Substitutions in an antibody Fv against a glycosyl hydrolase family 31 domain

The target was the glycosyl hydrolase family 31 C-terminal domain-containing protein of Zoarces viviparus.

Target sequence: MKMFLFEIALWFDSLERKCEVLDTGDPIIRPLWWIANDDEAAYKIDSQFLIGDDLMVAPVLEPGKQERDIYLPAGRWRSYKGEHFDKGPMYLTDYPVDLDEIAFFTWVH

Starting Fv, with VH and VL each numbered sequentially: VH: EVQLQQSGPELEKPGASVKISCKASGYTFTNSPMNWVKQSNGKSLEWIGNIRFKSGKTSYNQKFKGRATLTVDKSSSTAYMQLKSLTSEDSAVYYCAREAEYTTIMAYWGQGTTLTVSS VL: DIQMTQSPASLSASVGETVTITCRASKNVGLLLAWYQQKQGKSPQLLVYNAYYLAEGVPSRFSGSGSGTQFSLKINSLQPEDFGSYYCQHSTIYTSTFGGGTKLEIK

Modelled complex:
Amino acid sequence: MKMFLFEIALWFDSLERKCEVLDTGDPIIRPLWWIANDDEAAYKIDSQFLIGDDLMVAPVLEPGKQERDIYLPAGRWRSYKGEHFDKGPMYLTDYPVDLDEIAFFTWVH
Amino acid sequence: EVQLQQSGPELEKPGASVKISCKASGYTFTNSPMNWVKQSNGKSLEWIGNIRFKSGKTSYNQKFKGRATLTVDKSSSTAYMQLKSLTSEDSAVYYCAREAEYTTIMAYWGQGTTLTVSS
Amino acid sequence: DIQMTQSPASLSASVGETVTITCRASKNVGLLLAWYQQKQGKSPQLLVYNAYYLAEGVPSRFSGSGSGTQFSLKINSLQPEDFGSYYCQHSTIYTSTFGGGTKLEIK
Repeated sequence: MKMFLFEIALWFDSLERKCEVLDTGDPIIRPLWWIANDDEAAYKIDSQFLIGDDLMVAPVLEPGKQERDIYLPAGRWRSYKGEHFDKGPMYLTDYPVDLDEIAFFTWVH
Repeated sequence: EVQLQQSGPELEKPGASVKISCKASGYTFTNSPMNWVKQSNGKSLEWIGNIRFKSGKTSYNQKFKGRATLTVDKSSSTAYMQLKSLTSEDSAVYYCAREAEYTTIMAYWGQGTTLTVSS
Repeated sequence: DIQMTQSPASLSASVGETVTITCRASKNVGLLLAWYQQKQGKSPQLLVYNAYYLAEGVPSRFSGSGSGTQFSLKINSLQPEDFGSYYCQHSTIYTSTFGGGTKLEIK
């Protein structure tokens, strides 16, 4: 089951996110390379994106799939499951995502 | 402790095929790919390809595409590399190497399998 | 595709010396570079990943550095167990490339 970007934004909608857009003029939804502009791997990825500065979303786009490959740029990341990925950059191969979930990761820097 | 146990040495003639096995034990993650690496003359390391245990999806070095076939038996935690149309250039030590969970780094290596191809 | 050029190909050094091995990528690989140590007759073992991080159990006399296209492995105060071969590697989930290797010998 697919979620629309609009629904994702509502799920993570907060006063801070809306205020950030109004203050800076930066888009709410950004390409992955926004936080990793000197990272050629991040530049090539169009199936992962940012909401704000630090929330990265990696939706499963193929119907019925329960996994996907995920690239985490340099830095430390926390998954929506509470997992710690503290030594980026790294690839998460066949990362499991249940049919009723959207994978997302918080960049901790 | 993670261990990778490879099948024993192989002696083959040119034009033959060989199938090398790599049995994994001592770990709980099943998503990590198995890589295969050729070492020629005790020095040069060449990546042959990898295979994902869950999906069976493969990626190959172009140099070996069409000659190497990677497979897995998920129920026995065993990976296989078949190399066909052997030549003397295929004489080498072959390693299986498994990535640490959710990485592309080859954290666990088999003991190696020596292949000798001679007429 | 990405090529990894490693230098020097061989190196002689004495116990207690400090040595540096370098690796050059043909394209920007960010921090996606690992170093492996292979002692004679043994399988390669992971030494450094993501250019900087030591694998578990690796002594602090090893250090990695670099980013983009230029990388180095430094070994301070060489010990007898450090002699062997060293390889750099760049990898993604789709491809992997090793450097040509550096043989480190006792002088």

All structures and binding changes were computed, not measured in the laboratory.

Step 1. VL Tyr49Ser (framework) with VL Asn50Glu (CDR-L2) was predicted to weaken binding. VL Tyr49 had hydrogen-bonded to target Lys87, and VL Asn50 to the backbone of target Lys87 and Pro89. The variant could not be placed reliably on the target, and the starting design remained the parent.

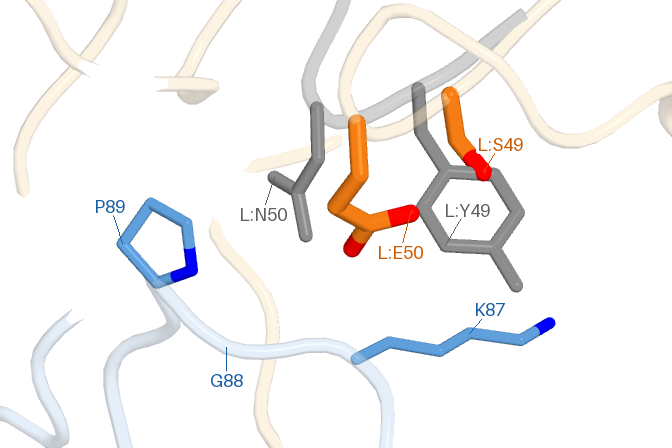
VL Asn50Glu and Tyr49Ser near target Lys87 and Pro89, with old side chains gray, new ones orange and target residues blue. Each close-up shows one of several predicted models, with close polar atoms joined by dashes; the discussion ignores those that don't recur across predictions.

Step 2. VL Asn28His, in CDR-L1, was predicted to be advantageous. Asparagine had only grazed the target, whereas histidine packed against target Asp38 and made a backbone hydrogen bond with Glu40. VL Gly30 also bonded to the target Asp38 backbone, VL Leu32 reached target Tyr71, and VL Tyr94 bonded to target Asp69. Better seating of VL apparently outweighed lost VH contacts with target Tyr91, Thr93 and Tyr95. This variant became the parent.

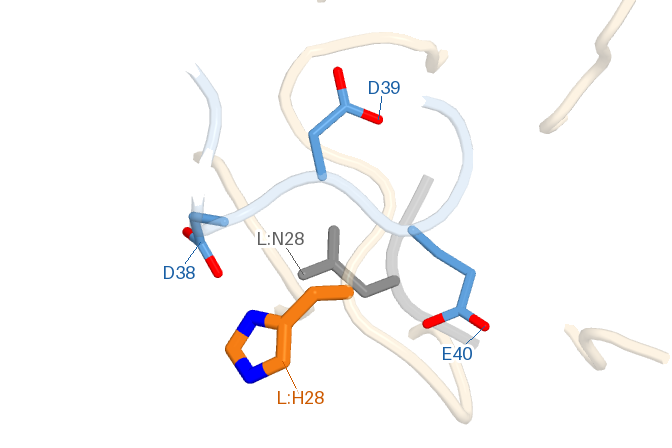
VL Asn28His beside target Asp38, Asp39 and Glu40.

Step 3. VL Leu32Phe, in CDR-L1, was predicted to be damaging. Like leucine, phenylalanine lay against target Tyr71, Pro89 and Tyr91, but VL His28 and Gly30 lost their hold on target Asp38 and Glu40. The larger ring may have displaced the loop, and leucine was kept.

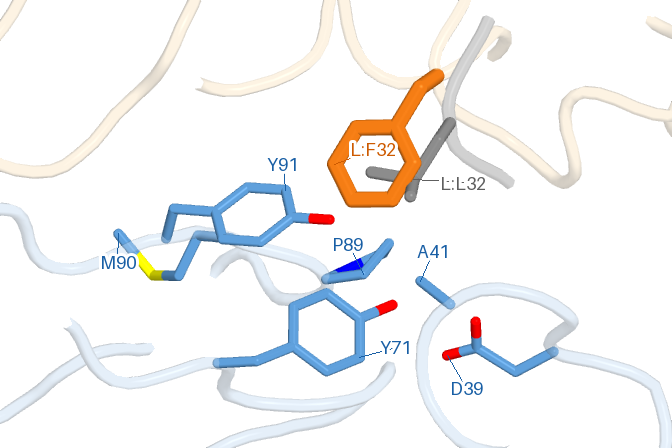
VL Leu32Phe among target Tyr71, Pro89 and Tyr91.

Step 4. The neighboring substitution, VL Leu31Phe, was predicted to weaken binding. The ring preserved leucine's packing on target Pro89 and added Ala74, so the contacts did not explain the decline. The parent was unchanged.

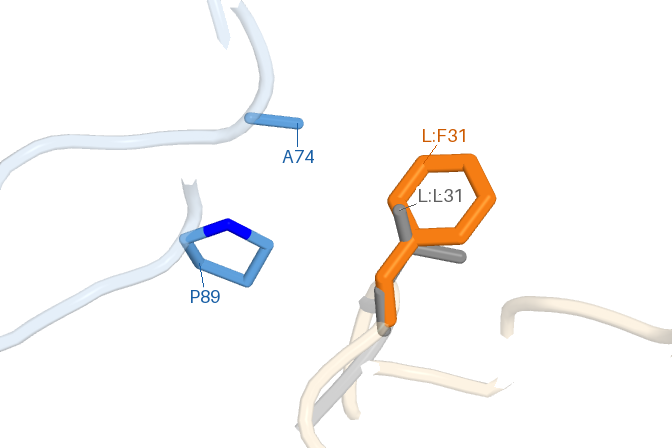
VL Leu31Phe near target Ala74 and Pro89.

Step 5. The reversion VL His28Asn, combined with VL Tyr94Phe in CDR-L3, was predicted to be damaging. CDR-L1 lost its backbone bonds to target Asp38 and Glu40, and phenylalanine, lacking a hydroxyl, could not bond to target Asp69. The VH contacts lost in step 2 returned, suggesting a shift back to the starting arrangement. Neither substitution was retained.

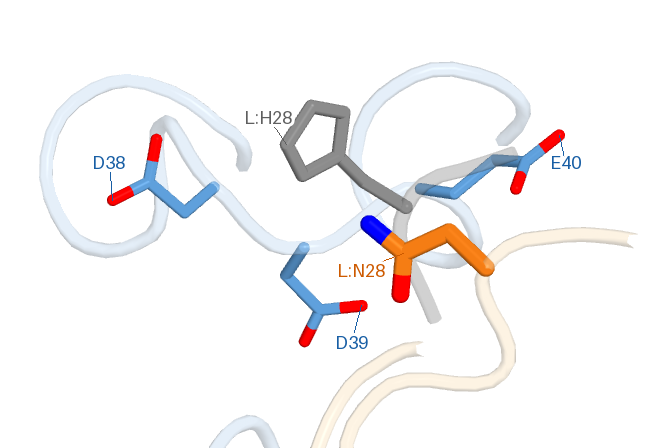
VL His28Asn beside target Asp38 and Glu40.

Step 6. VH Ser55Asn, in CDR-H2, was predicted to be tolerated, with little change in binding. The longer amide formed a hydrogen bond to target Asp94, which serine had scarcely reached. Such a bond may do little more than replace one to water. The parent stayed as it was.

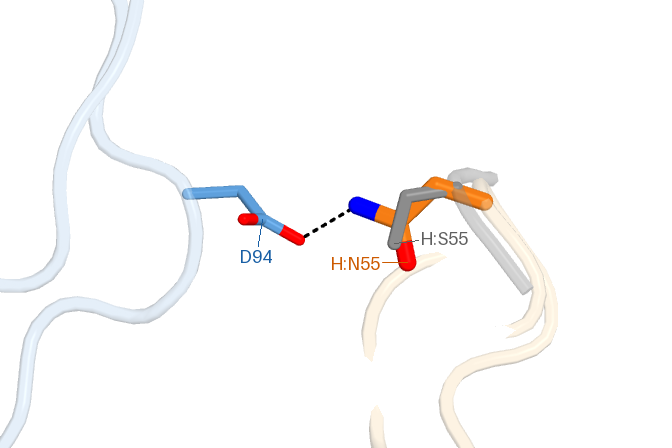
VH Ser55Asn beside target Asp94.

Step 7. Together, VH Tyr102Met in CDR-H3 and VL Leu32Ile were predicted to weaken binding greatly. VH Tyr102 had covered target Phe85, Met90 and Leu92, and VL Leu32 the rings of target Tyr71, Pro89 and Tyr91. No dependable complex emerged. Losing an aromatic face or reshaping the leucine could have spoiled this hydrophobic packing, and both substitutions were discarded.

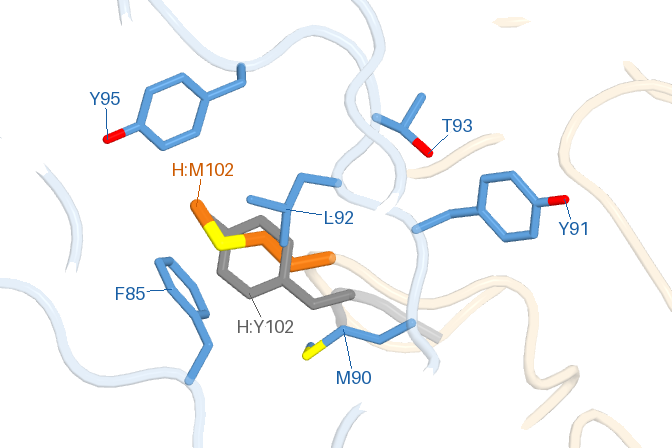
VH Tyr102Met near target Phe85, Met90 and Leu92.

Step 8. VH Ser55Asn, now paired with VL His28Lys, was predicted to strengthen binding. VH Asn55 again bonded to target Asp94, while VL Lys28 kept histidine's contacts with target Asp38 and Glu40. Since VH Ser55Asn alone had been neutral, lysine probably supplied the gain. Its positive charge may suit this acidic stretch, although no salt bridge appeared. Both substitutions entered the parent.

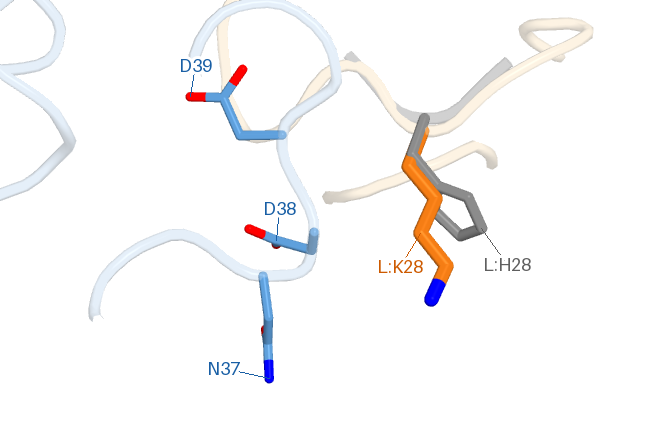
VL His28Lys beside target Asn37, Asp38 and Asp39.

Step 9. VL Gly30Asn, in CDR-L1, was predicted to be damaging. Asparagine traded glycine's backbone bond with target Asp38 for a hydrogen bond to target Tyr71. VL Lys27 gained a salt bridge to target Glu40, but VL Lys28 lost its contacts and VL Leu32 left target Tyr71. Glycine, which was retained, probably allowed the close approach needed for backbone pairing.

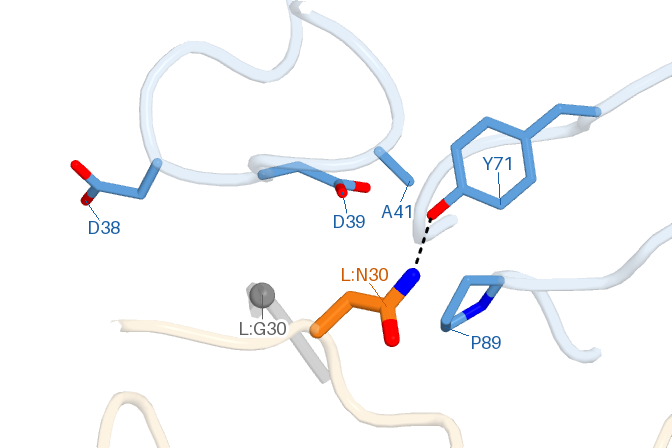
VL Gly30Asn near target Asp38 and Tyr71.

Step 10. Weaker binding was predicted for VL Val29Met (CDR-L1) with VL Ile93Val (CDR-L3). Methionine, like valine, only brushed the target. The shorter VL Val93 stayed on target Tyr91 but exchanged Asp69 for Thr93. Either substitution could have been responsible, and neither was kept.

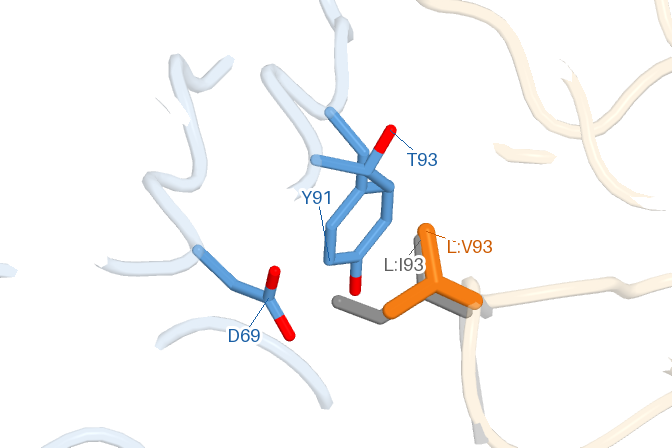
VL Ile93Val near target Asp69, Tyr91 and Thr93.

Step 11. VH Lys57Arg (CDR-H2) with VL Tyr94Arg was predicted to be severely damaging. VH Arg57 lost lysine's salt bridges to target Glu67 and Asp94, yet remained near the like-charged target Lys65. VL Arg94 made little contact with target Asp69, tyrosine's hydrogen-bond partner. Nearby acids thus did not guarantee arginine a salt bridge, and the pair was dropped.

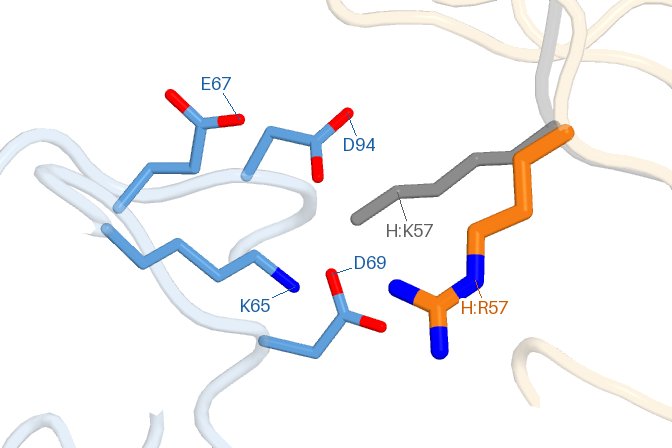
VH Lys57Arg among target Lys65, Glu67 and Asp94.

Step 12. A large loss of binding was predicted for VL Leu31Gln with VL Leu32Tyr. Both new residues still met target Pro89, and VL Tyr32 kept target Tyr91 but lost Tyr71. Added polarity may have suited this hydrophobic surface poorly, as may the bulk at VL position 32. The leucines stayed.

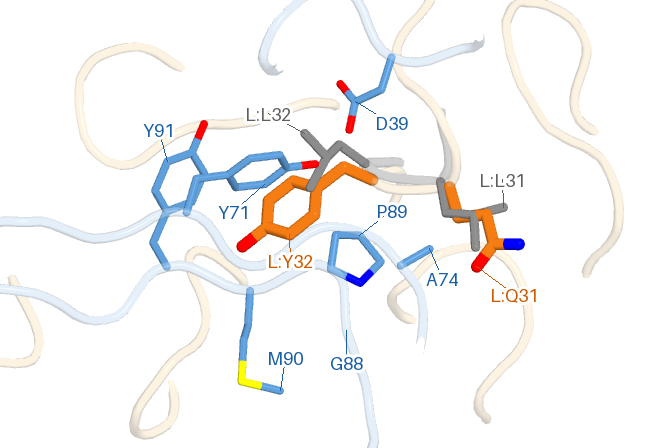
VL Leu31Gln and Leu32Tyr near target Tyr71, Pro89 and Tyr91.

Step 13. VH Lys57Ser with VL Asn50Tyr was predicted to weaken binding sharply. The pair removed the lysine that had bridged to target Glu67 and Asp94 and the amide that had bonded to the target backbone at Lys87 and Pro89. The modelled complex was too uncertain to show new contacts, and the parent stood.

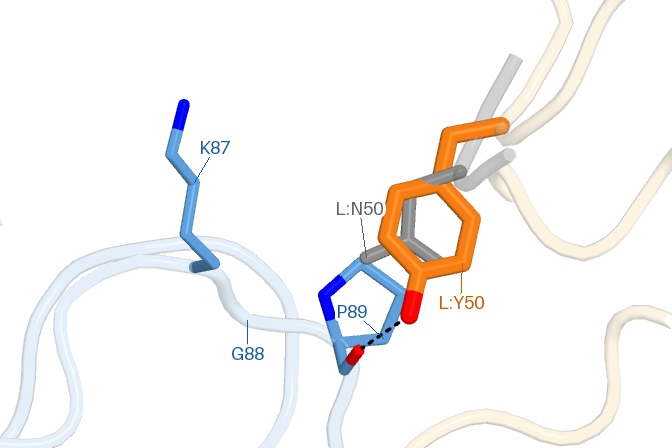
VL Asn50Tyr near target Lys87, Gly88 and Pro89.

Step 14. VL Lys27Leu (CDR-L1) with VL Thr92Ile (CDR-L3) was predicted to be damaging. VL position 27 stayed marginal to target Glu40, and isoleucine packed on target Tyr91 as threonine had. However, VL Leu32 lost target Tyr91 and VL Tyr94 lost its bond to target Asp69, suggesting that nearby residues had shifted. Neither substitution was carried forward.

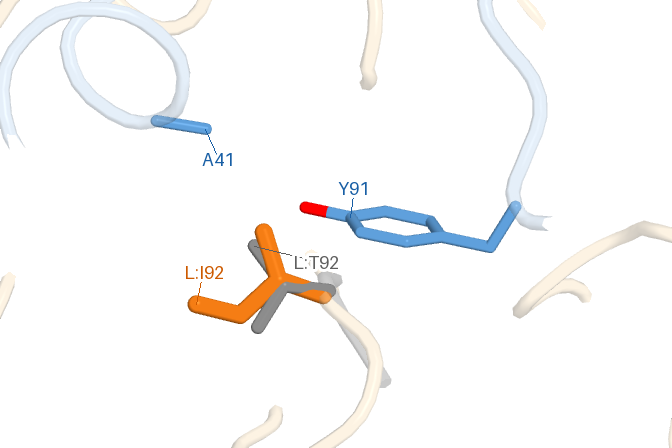
VL Thr92Ile near target Ala41 and Tyr91.

Step 15. VH Thr103His, in CDR-H3, was predicted to be advantageous. Threonine had only skimmed target Tyr91, whereas histidine packed against target Lys87 and Met90. VH Tyr102 gained a backbone hydrogen bond with target Tyr91, although VL Leu32 lost contact with that residue. The longer reach of the imidazole probably helped settle CDR-H3 against the target strand. This variant became the parent.

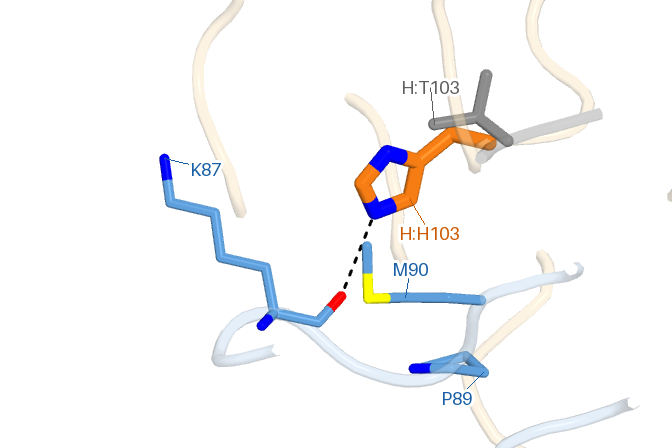
VH Thr103His beside target Lys87 and Met90.

Step 16. VH Lys54Arg, in CDR-H2, was predicted to be tolerated but brought no clear gain. Both side chains made only glancing contact with target Asp94, consistent with a peripheral position. Lysine was retained.

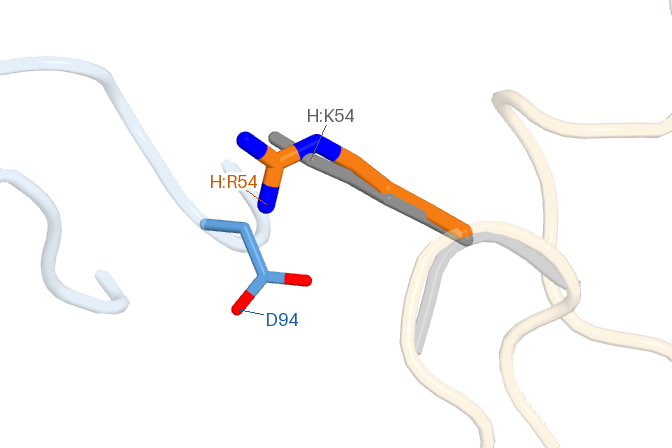
VH Lys54Arg near target Asp94.

Step 17. VL Asn50Val was predicted to weaken binding. Valine still packed on target Pro89, but its nonpolar side chain could not reproduce the hydrogen bonds to the target backbone at Lys87 and Pro89. This single substitution pointed to the value of the amide, in keeping with steps 1 and 13, and asparagine stayed.

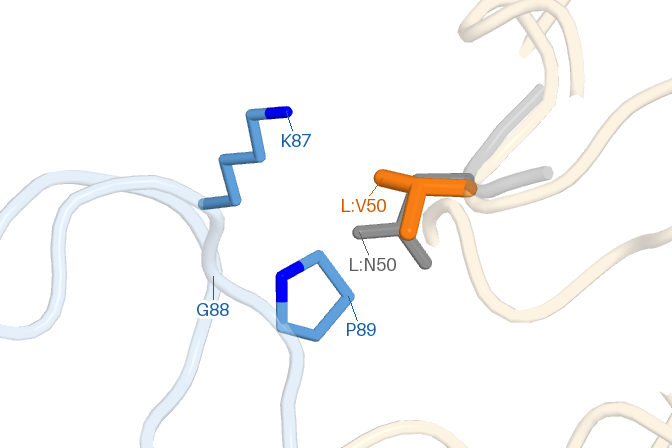
VL Asn50Val beside target Lys87 and Pro89.

Step 18. VL Val29Arg with VL Thr92Trp was predicted to be highly damaging. Unlike the peripheral valine, arginine formed a salt bridge with target Glu40, but it also approached target Lys44. Tryptophan kept target Tyr91 and added Ala41, while VL Ile2 lost target Glu40. Charge repulsion or crowding may have outweighed the new contacts, and the pair was rejected.

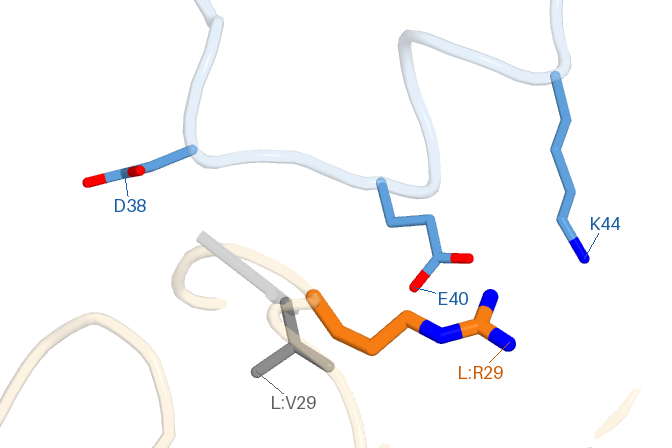
VL Val29Arg near target Asp38, Glu40 and Lys44.

The best design was that of step 15, carrying VH Ser55Asn, VH Thr103His and VL Asn28Lys. It had a confidently modelled interface and was predicted to bind far better than the starting Fv.

Final sequence: VH: EVQLQQSGPELEKPGASVKISCKASGYTFTNSPMNWVKQSNGKSLEWIGNIRFKNGKTSYNQKFKGRATLTVDKSSSTAYMQLKSLTSEDSAVYYCAREAEYHTIMAYWGQGTTLTVSS VL: DIQMTQSPASLSASVGETVTITCRASKKVGLLLAWYQQKQGKSPQLLVYNAYYLAEGVPSRFSGSGSGTQFSLKINSLQPEDFGSYYCQHSTIYTSTFGGGTKLEIK

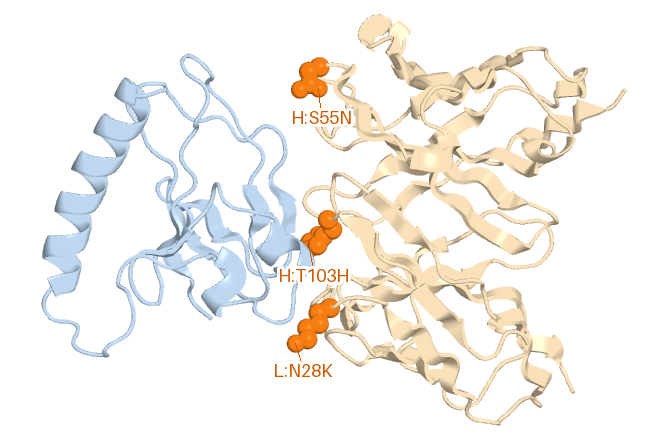
The final complex, with the target pale blue, the Fv pale orange and side chains that differ from the start as orange spheres.

The predictions favored close coverage of the largely hydrophobic target surface formed by Tyr71, Phe85 and Pro89 to Leu92. This came from an aromatic residue at VH 102, histidine at VH 103 and leucines at VL 31 and 32, with VH Thr104, VL Thr92 and VL Ile93 against target Tyr91. Backbone hydrogen bonding also mattered in the models: lysine at VL 28 and glycine at VL 30 paired with target Glu40 and Asp38, and the amide of VL Asn50 engaged target Lys87 and Pro89. Target Asp69 and Asp94 were met by the positive charge of VH Arg52, which was never varied, and by hydrogen bonds from VL Tyr94 and VH Asn55.

The predictions disfavored aromatic residues at VL 31 and 32, a side chain at VL 30 and replacement of VL Asn50. Substitutions at VH 57 and 102 and at VL 29, 92 and 94 also fared poorly, though only in pairs, so their individual costs remained uncertain. A new contact was seldom favored when it displaced the backbone pairing or packing already in place.